# Fitting a helical minibinder to a multi-ubiquitin domain-containing protein

An exposed set of β-strands poses an awkward chemical problem: a binder must cover the nonpolar side chains without stranding the polar groups beside them. On this target, a bacterial multi-ubiquitin domain-containing protein, isoleucines and prolines lay among a tyrosine, side-chain amides and charged loop residues. All structures and binding effects described here were predicted by computation, and none was measured.

Target sequence: MAEQRPESKDGKFTYKVNGTQFDSKSEFLTAREILEMAAKASVIPGKPDEYYLQGDKRRYKDDDKIDLQEDNIFITIPNTPTPVASRNRV

Starting minibinder, 88 residues: QEEDEDDDDDFEFLDDIEQLLRIFMQQIQQKGGGFAQEAPAYLRFLQSILDFIQKLMNKSGLSDDARQMLQEIYRMLQELLRILRRAQ

Backbone model:
């Protein structure tokens, strides 16, 4: 059952990005922080800045703060719907 | 009276997903087997989107437009996943 306490300094707040689970010591993370962790774990095939996070009810991007007790399952959606394609020139 | 209020913004991201999937299909057709080395990351990404779409399709109260978009996106995702899994 989800914890209702606002202070969980001994606990961890878990979240999922594209099906992969992550842990946070903080109840609040920005979308940028979550996207950076996802890119570091190779969960997204591009740069963090090229995506936004879609939660259950809203989207998040950049410095939007996310309460992990309210929304902790995300997918990443490209800001421009372009997969990471090979460059036509080089 | 708020009976007419709908939050189509909640599904605006479906247009983004649909466009992304069309581009994926186009890229896969152009590259064929050369896409295989990048396939694991794309498979994880597309599978997570499929799971998210399935969760939305299981919601009650979907509008006809939302249901149709979800069904089309679901079919596109299944086709892409099938293609990428064969390239593995």
């Amino acid at each position: 059952m989800a914890e209702q306490r606002p202070e969980s300094k001994d606990g961890k707040f878990t979240y999922k990005v594209n099906g992969t689970q992550f842990d946070s010591k903080s109840e609040f993370l920005t979308a940028r922080e979550i996207l950076e962790m996802a890119a570091k774990a190779s969960v997204i095939p591009g740069k963090p800045d090229e995506y936004y996070l879609q939660g259950d009810k809203r989207r998040y991007k950049d410095d939007d703060k996310i309460d992990l007790q309210e929304d902790n399952i995300f997918i990443t959606i490209p800001n421009t719907p372009t997969p990471v394609a090979s460059r036509n020139r080089v | 009276q708020e009976e007419d209020e709908d939050d189509d913004d909640d599904f605006e991201f479906l247009d983004d997903i649909e466009q992304l999937l069309r581009i994926f299909m186009q890229q896969i057709q152009q590259k064929g087997g050369g896409f295989a080395q990048e396939a694991p990351a794309y498979l994880r990404f597309l599978q997570s989107i499929l799971d998210f779409i399935q969760k939305l399709m299981n919601k009650s109260g979907l509008s006809d437009d939302a249901r149709q978009m979800l069904q089309e996106i679901y079919r596109m995702l299944q086709e892409l996943l099938r293609i990428l899994r064969r390239a593995q």

Two binder helices formed the modelled interface. Helix 1 ran across target Tyr52 and Ile77 toward the target's proline-rich stretch, Pro78 to Pro83. Helix 2 lay against target Asn18, Gln54 and Ile75.

Each candidate was made from, and compared with, the best design so far, called the template. Target residues are labelled as such, and all other residues and every substitution belong to the binder.

## Helix 1 along the strands and prolines

The first candidate was D9Y+I17M+I23L. Asp9 had no steady partner, Ile17 rested on target Ile77, and Ile23 lay against target Thr82 and Pro83. Predicted affinity hardly moved, so the starting design remained the template. Tyr9 found no partner, Met17 only grazed target Ile77, and Leu23 met target Pro81 and Pro83, while Asp16 added packing against target Tyr52. Positions 17 and 23 appeared to tolerate some variation in nonpolar shape.

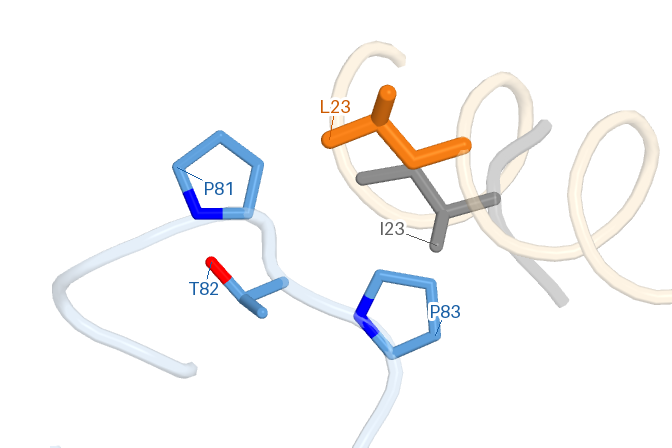
I23L is shown beside target Pro81, Thr82 and Pro83, with the old side chain gray, the new one orange and target residues blue. In every panel, a dashed line is a polar contact in that particular model; only those that persist from model to model count as bonds in the text.

D9E+F13L+F45D altered the free Asp9 and two aromatic residues. Phe13 had spanned target Tyr52, Gln54 and Ile77, and Phe45, on helix 2, had leaned on target Asn18. Computed binding went down, and the binder could not be placed reliably. Leucine may have covered less of the strands than the ring did, or Asp45 may have been costly to strip of water.

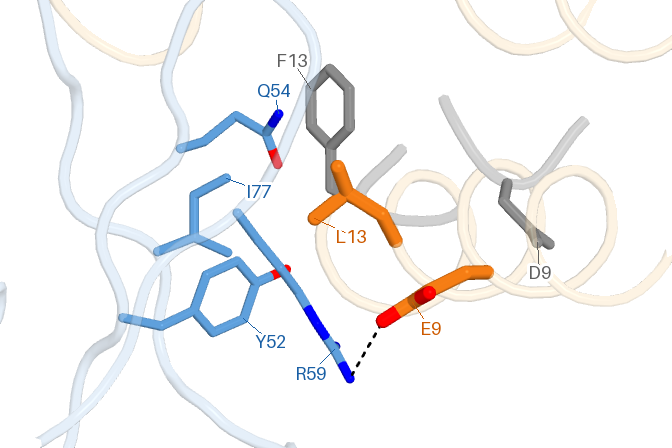
F13L and D9E are shown with target Tyr52, Gln54, Arg59 and Ile77.

In F13P+Q19Y+R44N, the Phe13 ring was replaced along with Gln19, which lay on target Pro81, and Arg44, which brushed target Asn18 and Thr20. Predicted affinity fell, leaving no trustworthy structure to inspect. Proline lacks the backbone NH used in helical hydrogen bonding, so it could have disturbed helix 1 in addition to removing the ring.

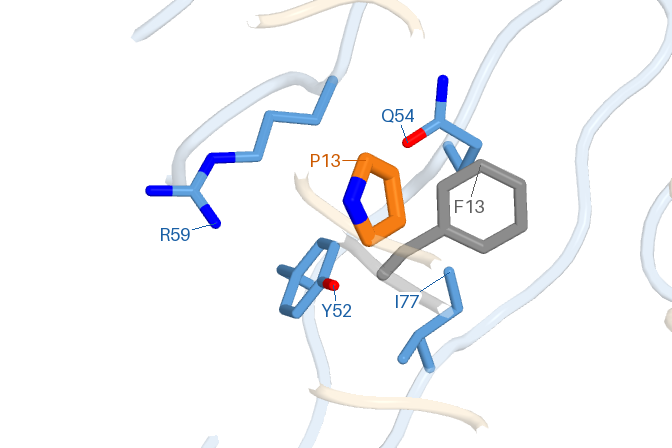
F13P appears with target Tyr52, Gln54, Arg59 and Ile77.

F13M+Q19I+E38Q again changed Phe13 on the strands and Gln19 by target Pro81, this time with Glu38, which had no lasting contact. The result was a fall in predicted affinity, with the bound arrangement uncertain. Methionine is nonpolar but flexible, and it may have been a poor stand-in for a flat, rigid ring.

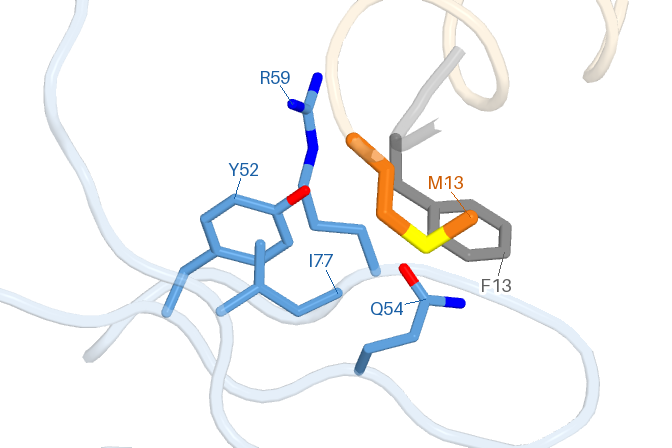
F13M is drawn with target Tyr52, Gln54, Arg59 and Ile77.

## The nonpolar patch and its charged rim

I23A+E38K+F52L shortened Ile23, the partner of target Thr82 and Pro83, and reversed the charge of the unengaged Glu38. It also replaced Phe52, which sat on target Gln54 and Ile75. Computed binding went down, and no dependable complex emerged. Trimming side chains on both helices may have cost too much buried surface, though neither loss was tested alone.

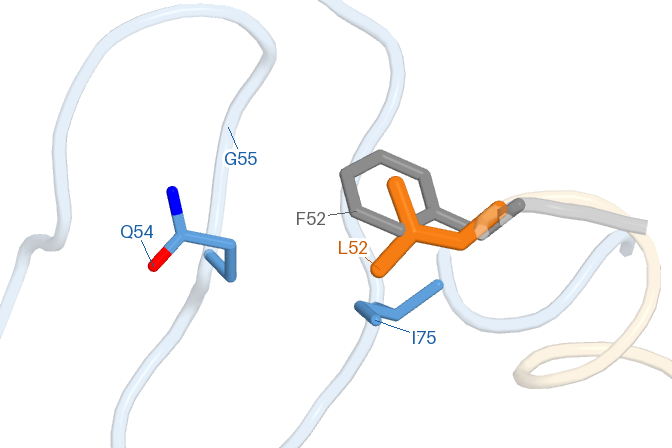
F52L is overlaid on the template's pose beside target Gln54, Gly55 and Ile75.

E12G+Q27K+K59R changed the rim. Glu12 had formed a salt bridge with target Arg59, Gln27 had lightly touched target Pro83 and Ala85, and the binder's own Lys59 had just reached target Asp56. Computed binding stayed about level, and the template was kept. Gly12 lost its bridge, the new binder Arg59 formed one with target Asp56, and Lys27 skimmed target Pro83. Asp16 gained contact with target Ile77, while Ile23 left target Thr82. The two bridges may have offset each other, or both may have been worth little, as is common for exposed ion pairs.

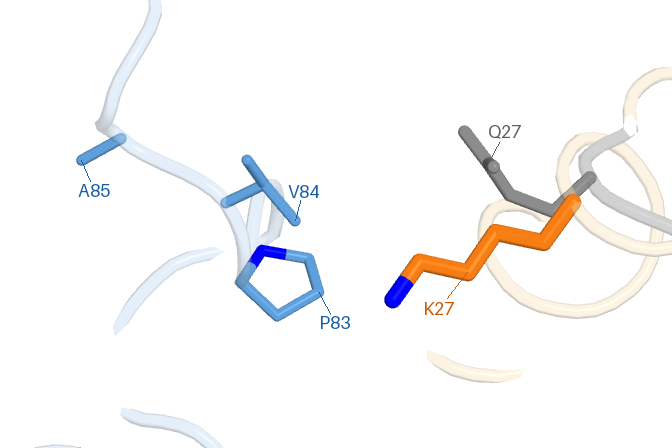
Q27K is shown beside target Pro83, Val84 and Ala85.

F13M+F52D+K59A replaced both rings that bordered target Gln54, together with the lysine near target Asp56. Predicted affinity fell, and the binder's position was left in doubt. A carboxylate facing target Ile75 would probably have been poorly solvated, although the loss of Phe13 was also a plausible cause.

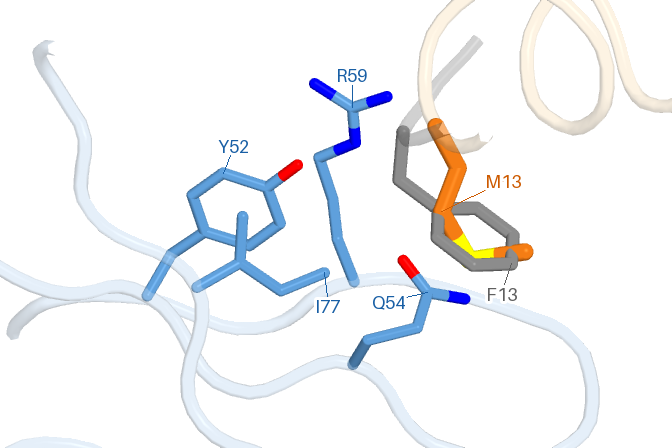
F13M is overlaid on the template's pose with target Tyr52, Gln54, Arg59 and Ile77.

D9E+E12G+I17L lengthened the free Asp9, removed the glutamate paired with target Arg59, and reshaped the residue resting on target Ile77. Computed binding went up, and all three substitutions entered the template. Glu9 had no steady partner, while Gly12 and Leu17 only grazed target Arg59 and Ile77, respectively. Phe13, however, now reached target Ile75 as well. Its altered neighbours may have let the ring settle more fully onto the strands, and the Glu12 salt bridge appeared dispensable.

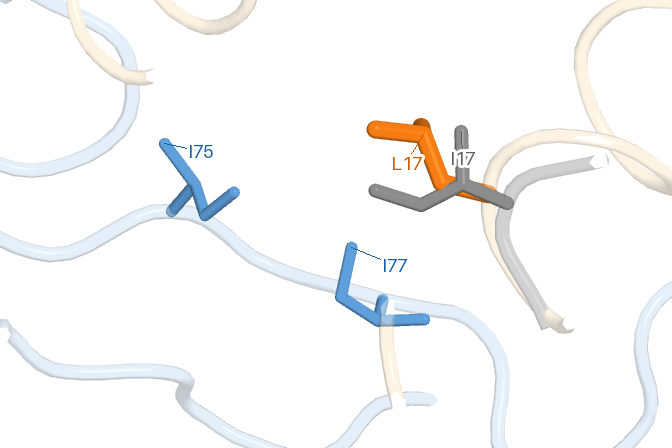
I17L appears with target Ile75 and Ile77.

F13M+L17I+Q19I exchanged that ring, restored isoleucine where Leu17 skimmed target Ile77, and replaced Gln19 against target Pro81. Predicted affinity fell steeply, with no reliable placement of the binder. Every candidate lacking Phe13 had lost ground, which suggested that the ring mattered, even though it was never changed alone.

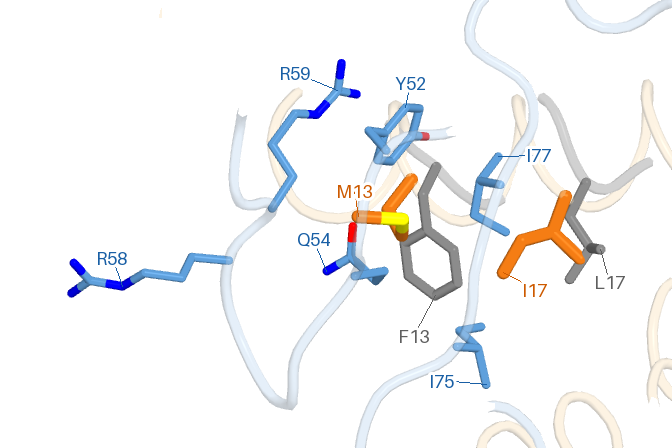
F13M and L17I are overlaid on the template's pose near target Tyr52, Gln54, Ile75 and Ile77.

## Polar partners around the strands

D16E+F45L+L56V involved Asp16, which hydrogen-bonded to target Tyr52. In this template Phe45 made only glancing contact with target Asn18, Val43 and Thr76, as Leu56 did with target Asp56. Computed binding went down sharply, and the new contacts could not be established. Glutamate keeps the charge but adds a methylene, which could have carried the carboxylate past its hydrogen-bonding position.

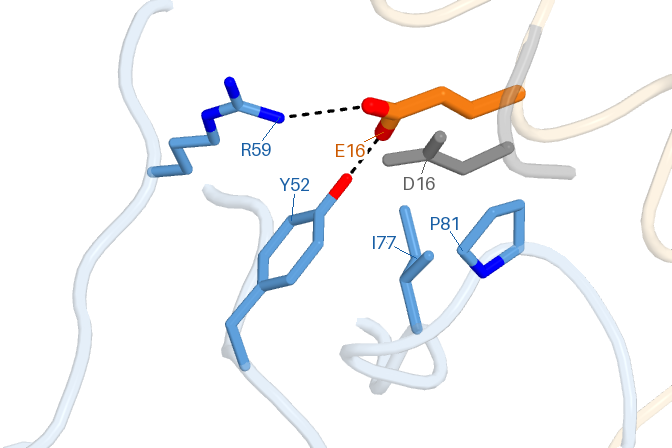
D16E is shown with target Tyr52, Arg59, Ile77 and Pro81.

D16E+I23E+K31R lengthened the same partner of target Tyr52, while changing Ile23 on target Pro83 and the unengaged Lys31. Predicted affinity fell, and the model gave no clear binding mode. Besides any strain at position 16, a charged Glu23 seemed a poor match for a nonpolar proline ring.

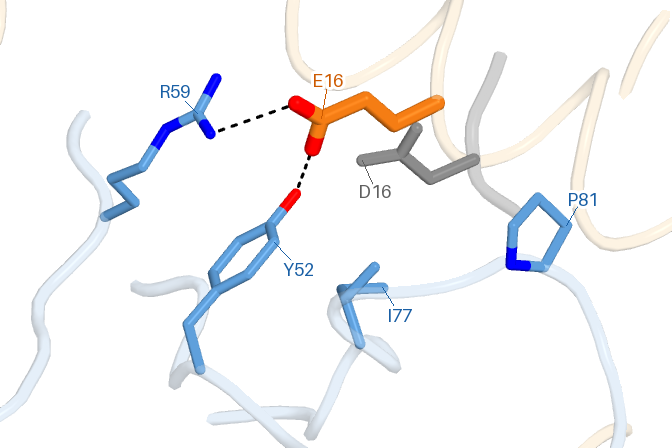
This candidate's D16E is drawn beside target Tyr52, Arg59, Ile77 and Pro81.

D10N+R44G+F52Y altered the faint contacts of Asp10 with target Lys57 and of Arg44 with target Asn18. It also added a hydroxyl to the ring on target Gln54 and Ile75. A large fall in predicted affinity followed, without a credible bound structure. The hydroxyl may have lacked room or a partner, and glycine may have loosened helix 2.

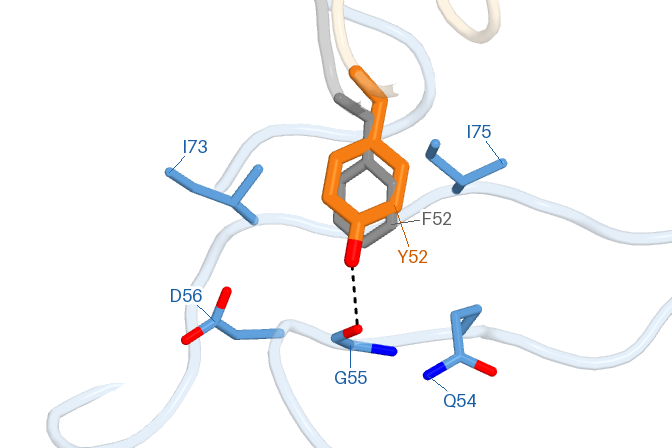
F52Y appears with target Gln54, Gly55, Asp56, Ile73 and Ile75.

Q19V+F45S+S48T changed Gln19 on target Pro81, the lightly engaged Phe45, and Ser48, which nestled against target Asn18 and hydrogen-bonded to its backbone. Computed binding went down by a wide margin, and the geometry was unresolved. Threonine retains a hydroxyl, but its methyl group might have crowded this close approach. Serine at position 45 also gave up nonpolar surface.

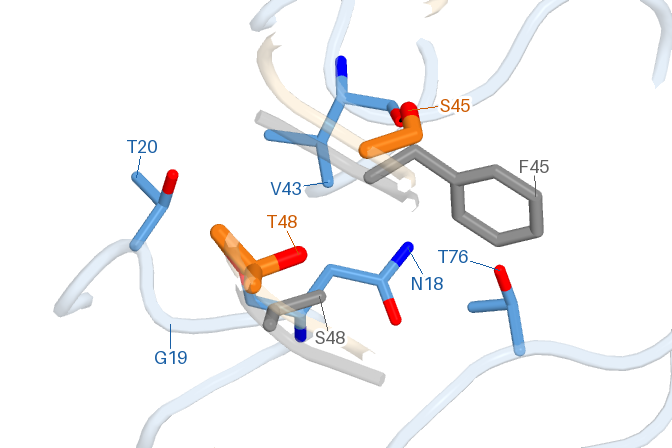
F45S and S48T are shown with target Asn18, Gly19, Thr20, Val43 and Thr76.

L20V+A41Q+S48E shortened Leu20, which covered target Pro78 and Pro83, and enlarged both the free Ala41 and the serine at target Asn18. Predicted affinity fell, with no firm picture of the complex. Like threonine, glutamate may have been too bulky so near the target backbone, and valine may have stopped short of the prolines.

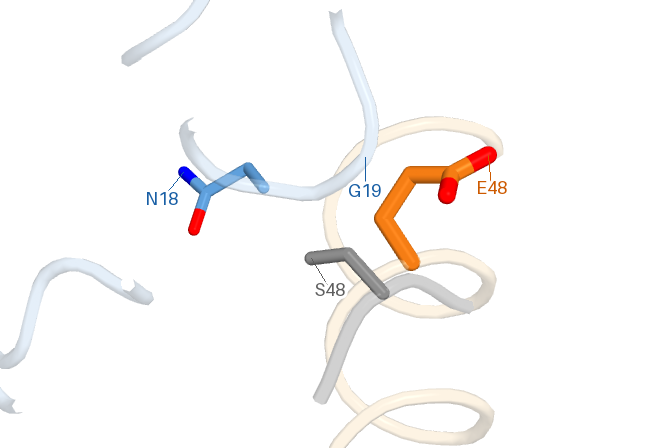
S48E is drawn beside target Asn18 and Gly19.

D10L+D16E+R44H replaced the aspartate bonded to target Tyr52 and the residues that brushed target Lys57 and Asn18. Computed binding went down, and the binder again had no well-defined position. All three candidates carrying Glu16 had fared badly with different companions, supporting the inference that side-chain length mattered there.

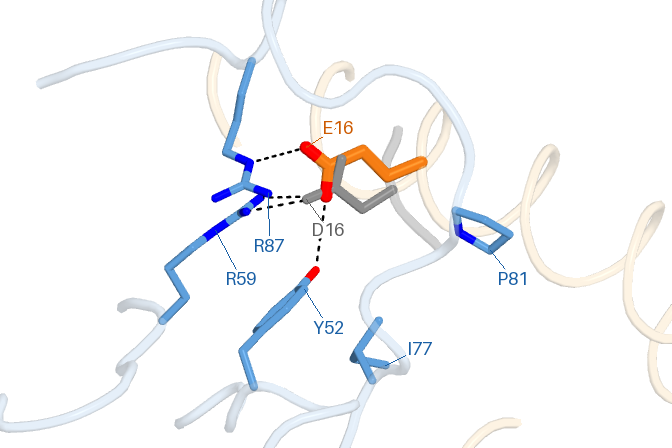
D16E appears with target Tyr52, Arg59, Ile77, Pro81 and Arg87.

## Helix 2 and the edges of the site

Q47E+I49A+F52I lay wholly in helix 2. Gln47 had no steady partner, Ile49 just reached target Ile75, and Phe52 covered target Gln54 and Ile75. Predicted affinity rose greatly, and this candidate became the template.

The binder shifted, bringing Ala49, Ile52 and Phe45 against target Ile75. The Ser48 hydrogen bond moved from the backbone of target Asn18 to that of target Gly19, while Phe13 left target Ile75 and Tyr42 left target Pro45. Less bulk at positions 49 and 52 plausibly let the helix seat more closely. Leucine at 52 had appeared in a losing candidate, however, so the benefit may have depended on isoleucine's shape or on the accompanying substitutions.

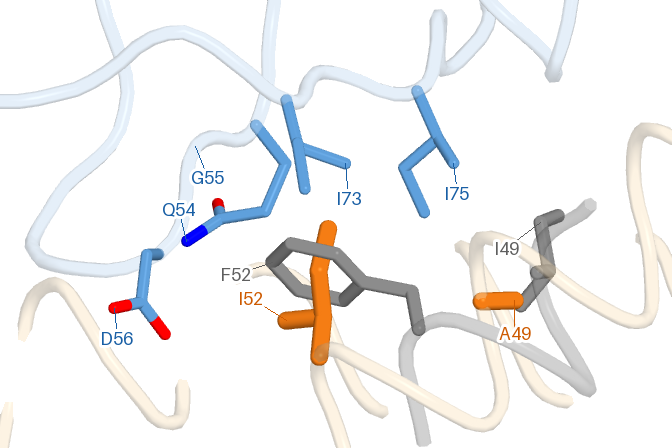
F52I and I49A are shown with target Gln54, Gly55, Asp56, Ile73 and Ile75.

D6I+E9D+D51I changed three acidic residues. Asp6, in a loop, and Glu9 had no lasting contacts, and Asp51 grazed target Ile73. Computed binding went up, and these substitutions were carried forward. Ile6 remained free, the restored Asp9 brushed target Arg59, and Ile51 still only skimmed target Ile73. Phe13 regained target Ile75 and lost target Tyr52. Removing negative charge from a very acidic binder may have helped, but the contacts did not clearly explain the gain.

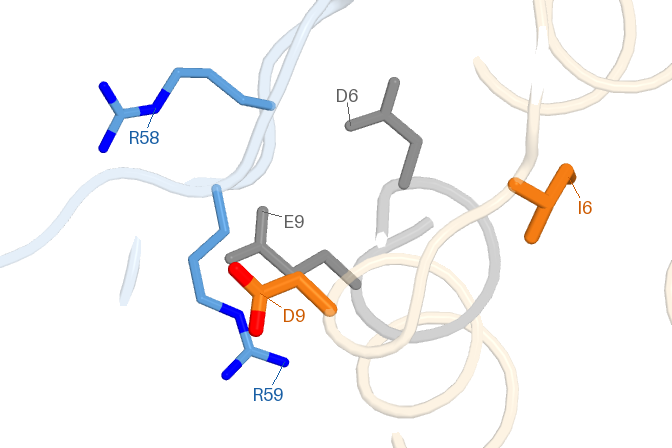
E9D and D6I are drawn with target Arg58 and Arg59.

## The interface as a whole

That last candidate was the best overall, with predicted affinity far above that of the starting design. Because position 9 had returned to aspartate, its net substitutions were D6I+E12G+I17L+Q47E+I49A+D51I+F52I.

Final sequence: QEEDEIDDDDFGFLDDLEQLLRIFMQQIQQKGGGFAQEAPAYLRFLESALIIIQKLMNKSGLSDDARQMLQEIYRMLQELLRILRRAQ

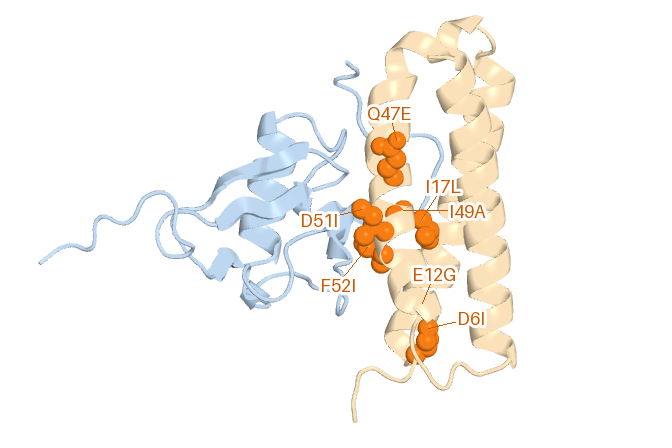
The final complex is shown with the target pale blue, the binder pale orange and the side chains that differ from the start as orange spheres.

The predictions favored closely fitted nonpolar cover for the strands. An aromatic Phe13 spanned target Gln54, Ile75 and Ile77, while Phe45 and Ile52 converged on target Ile75, with a small alanine between them at position 49. Along the proline-rich stretch, aliphatic Leu20 covered target Pro78, Ile23 lay along target Pro81 to Pro83, and Gln19 rested on target Pro81.

Around this core, the predictions favored short polar side chains: Asp16 for target Tyr52 and Ser48 for the backbone of target Gly19. At the edges of the final model, Gln27 hydrogen-bonded to the backbone of target Pro83, Arg44 lay against target Gly19, and Lys55 formed a salt bridge with target Asp56, although the worth of these contacts was not isolated.

The changes to avoid, each inferred from combined substitutions, were removing the rings at 13 or 45, lengthening Asp16, enlarging Ser48, and putting polar or charged groups at 23 or 52. Computed binding was highest when compact side chains on helix 2 met target Ile75 and the Phe13 ring and the short hydrogen-bonding residues were retained.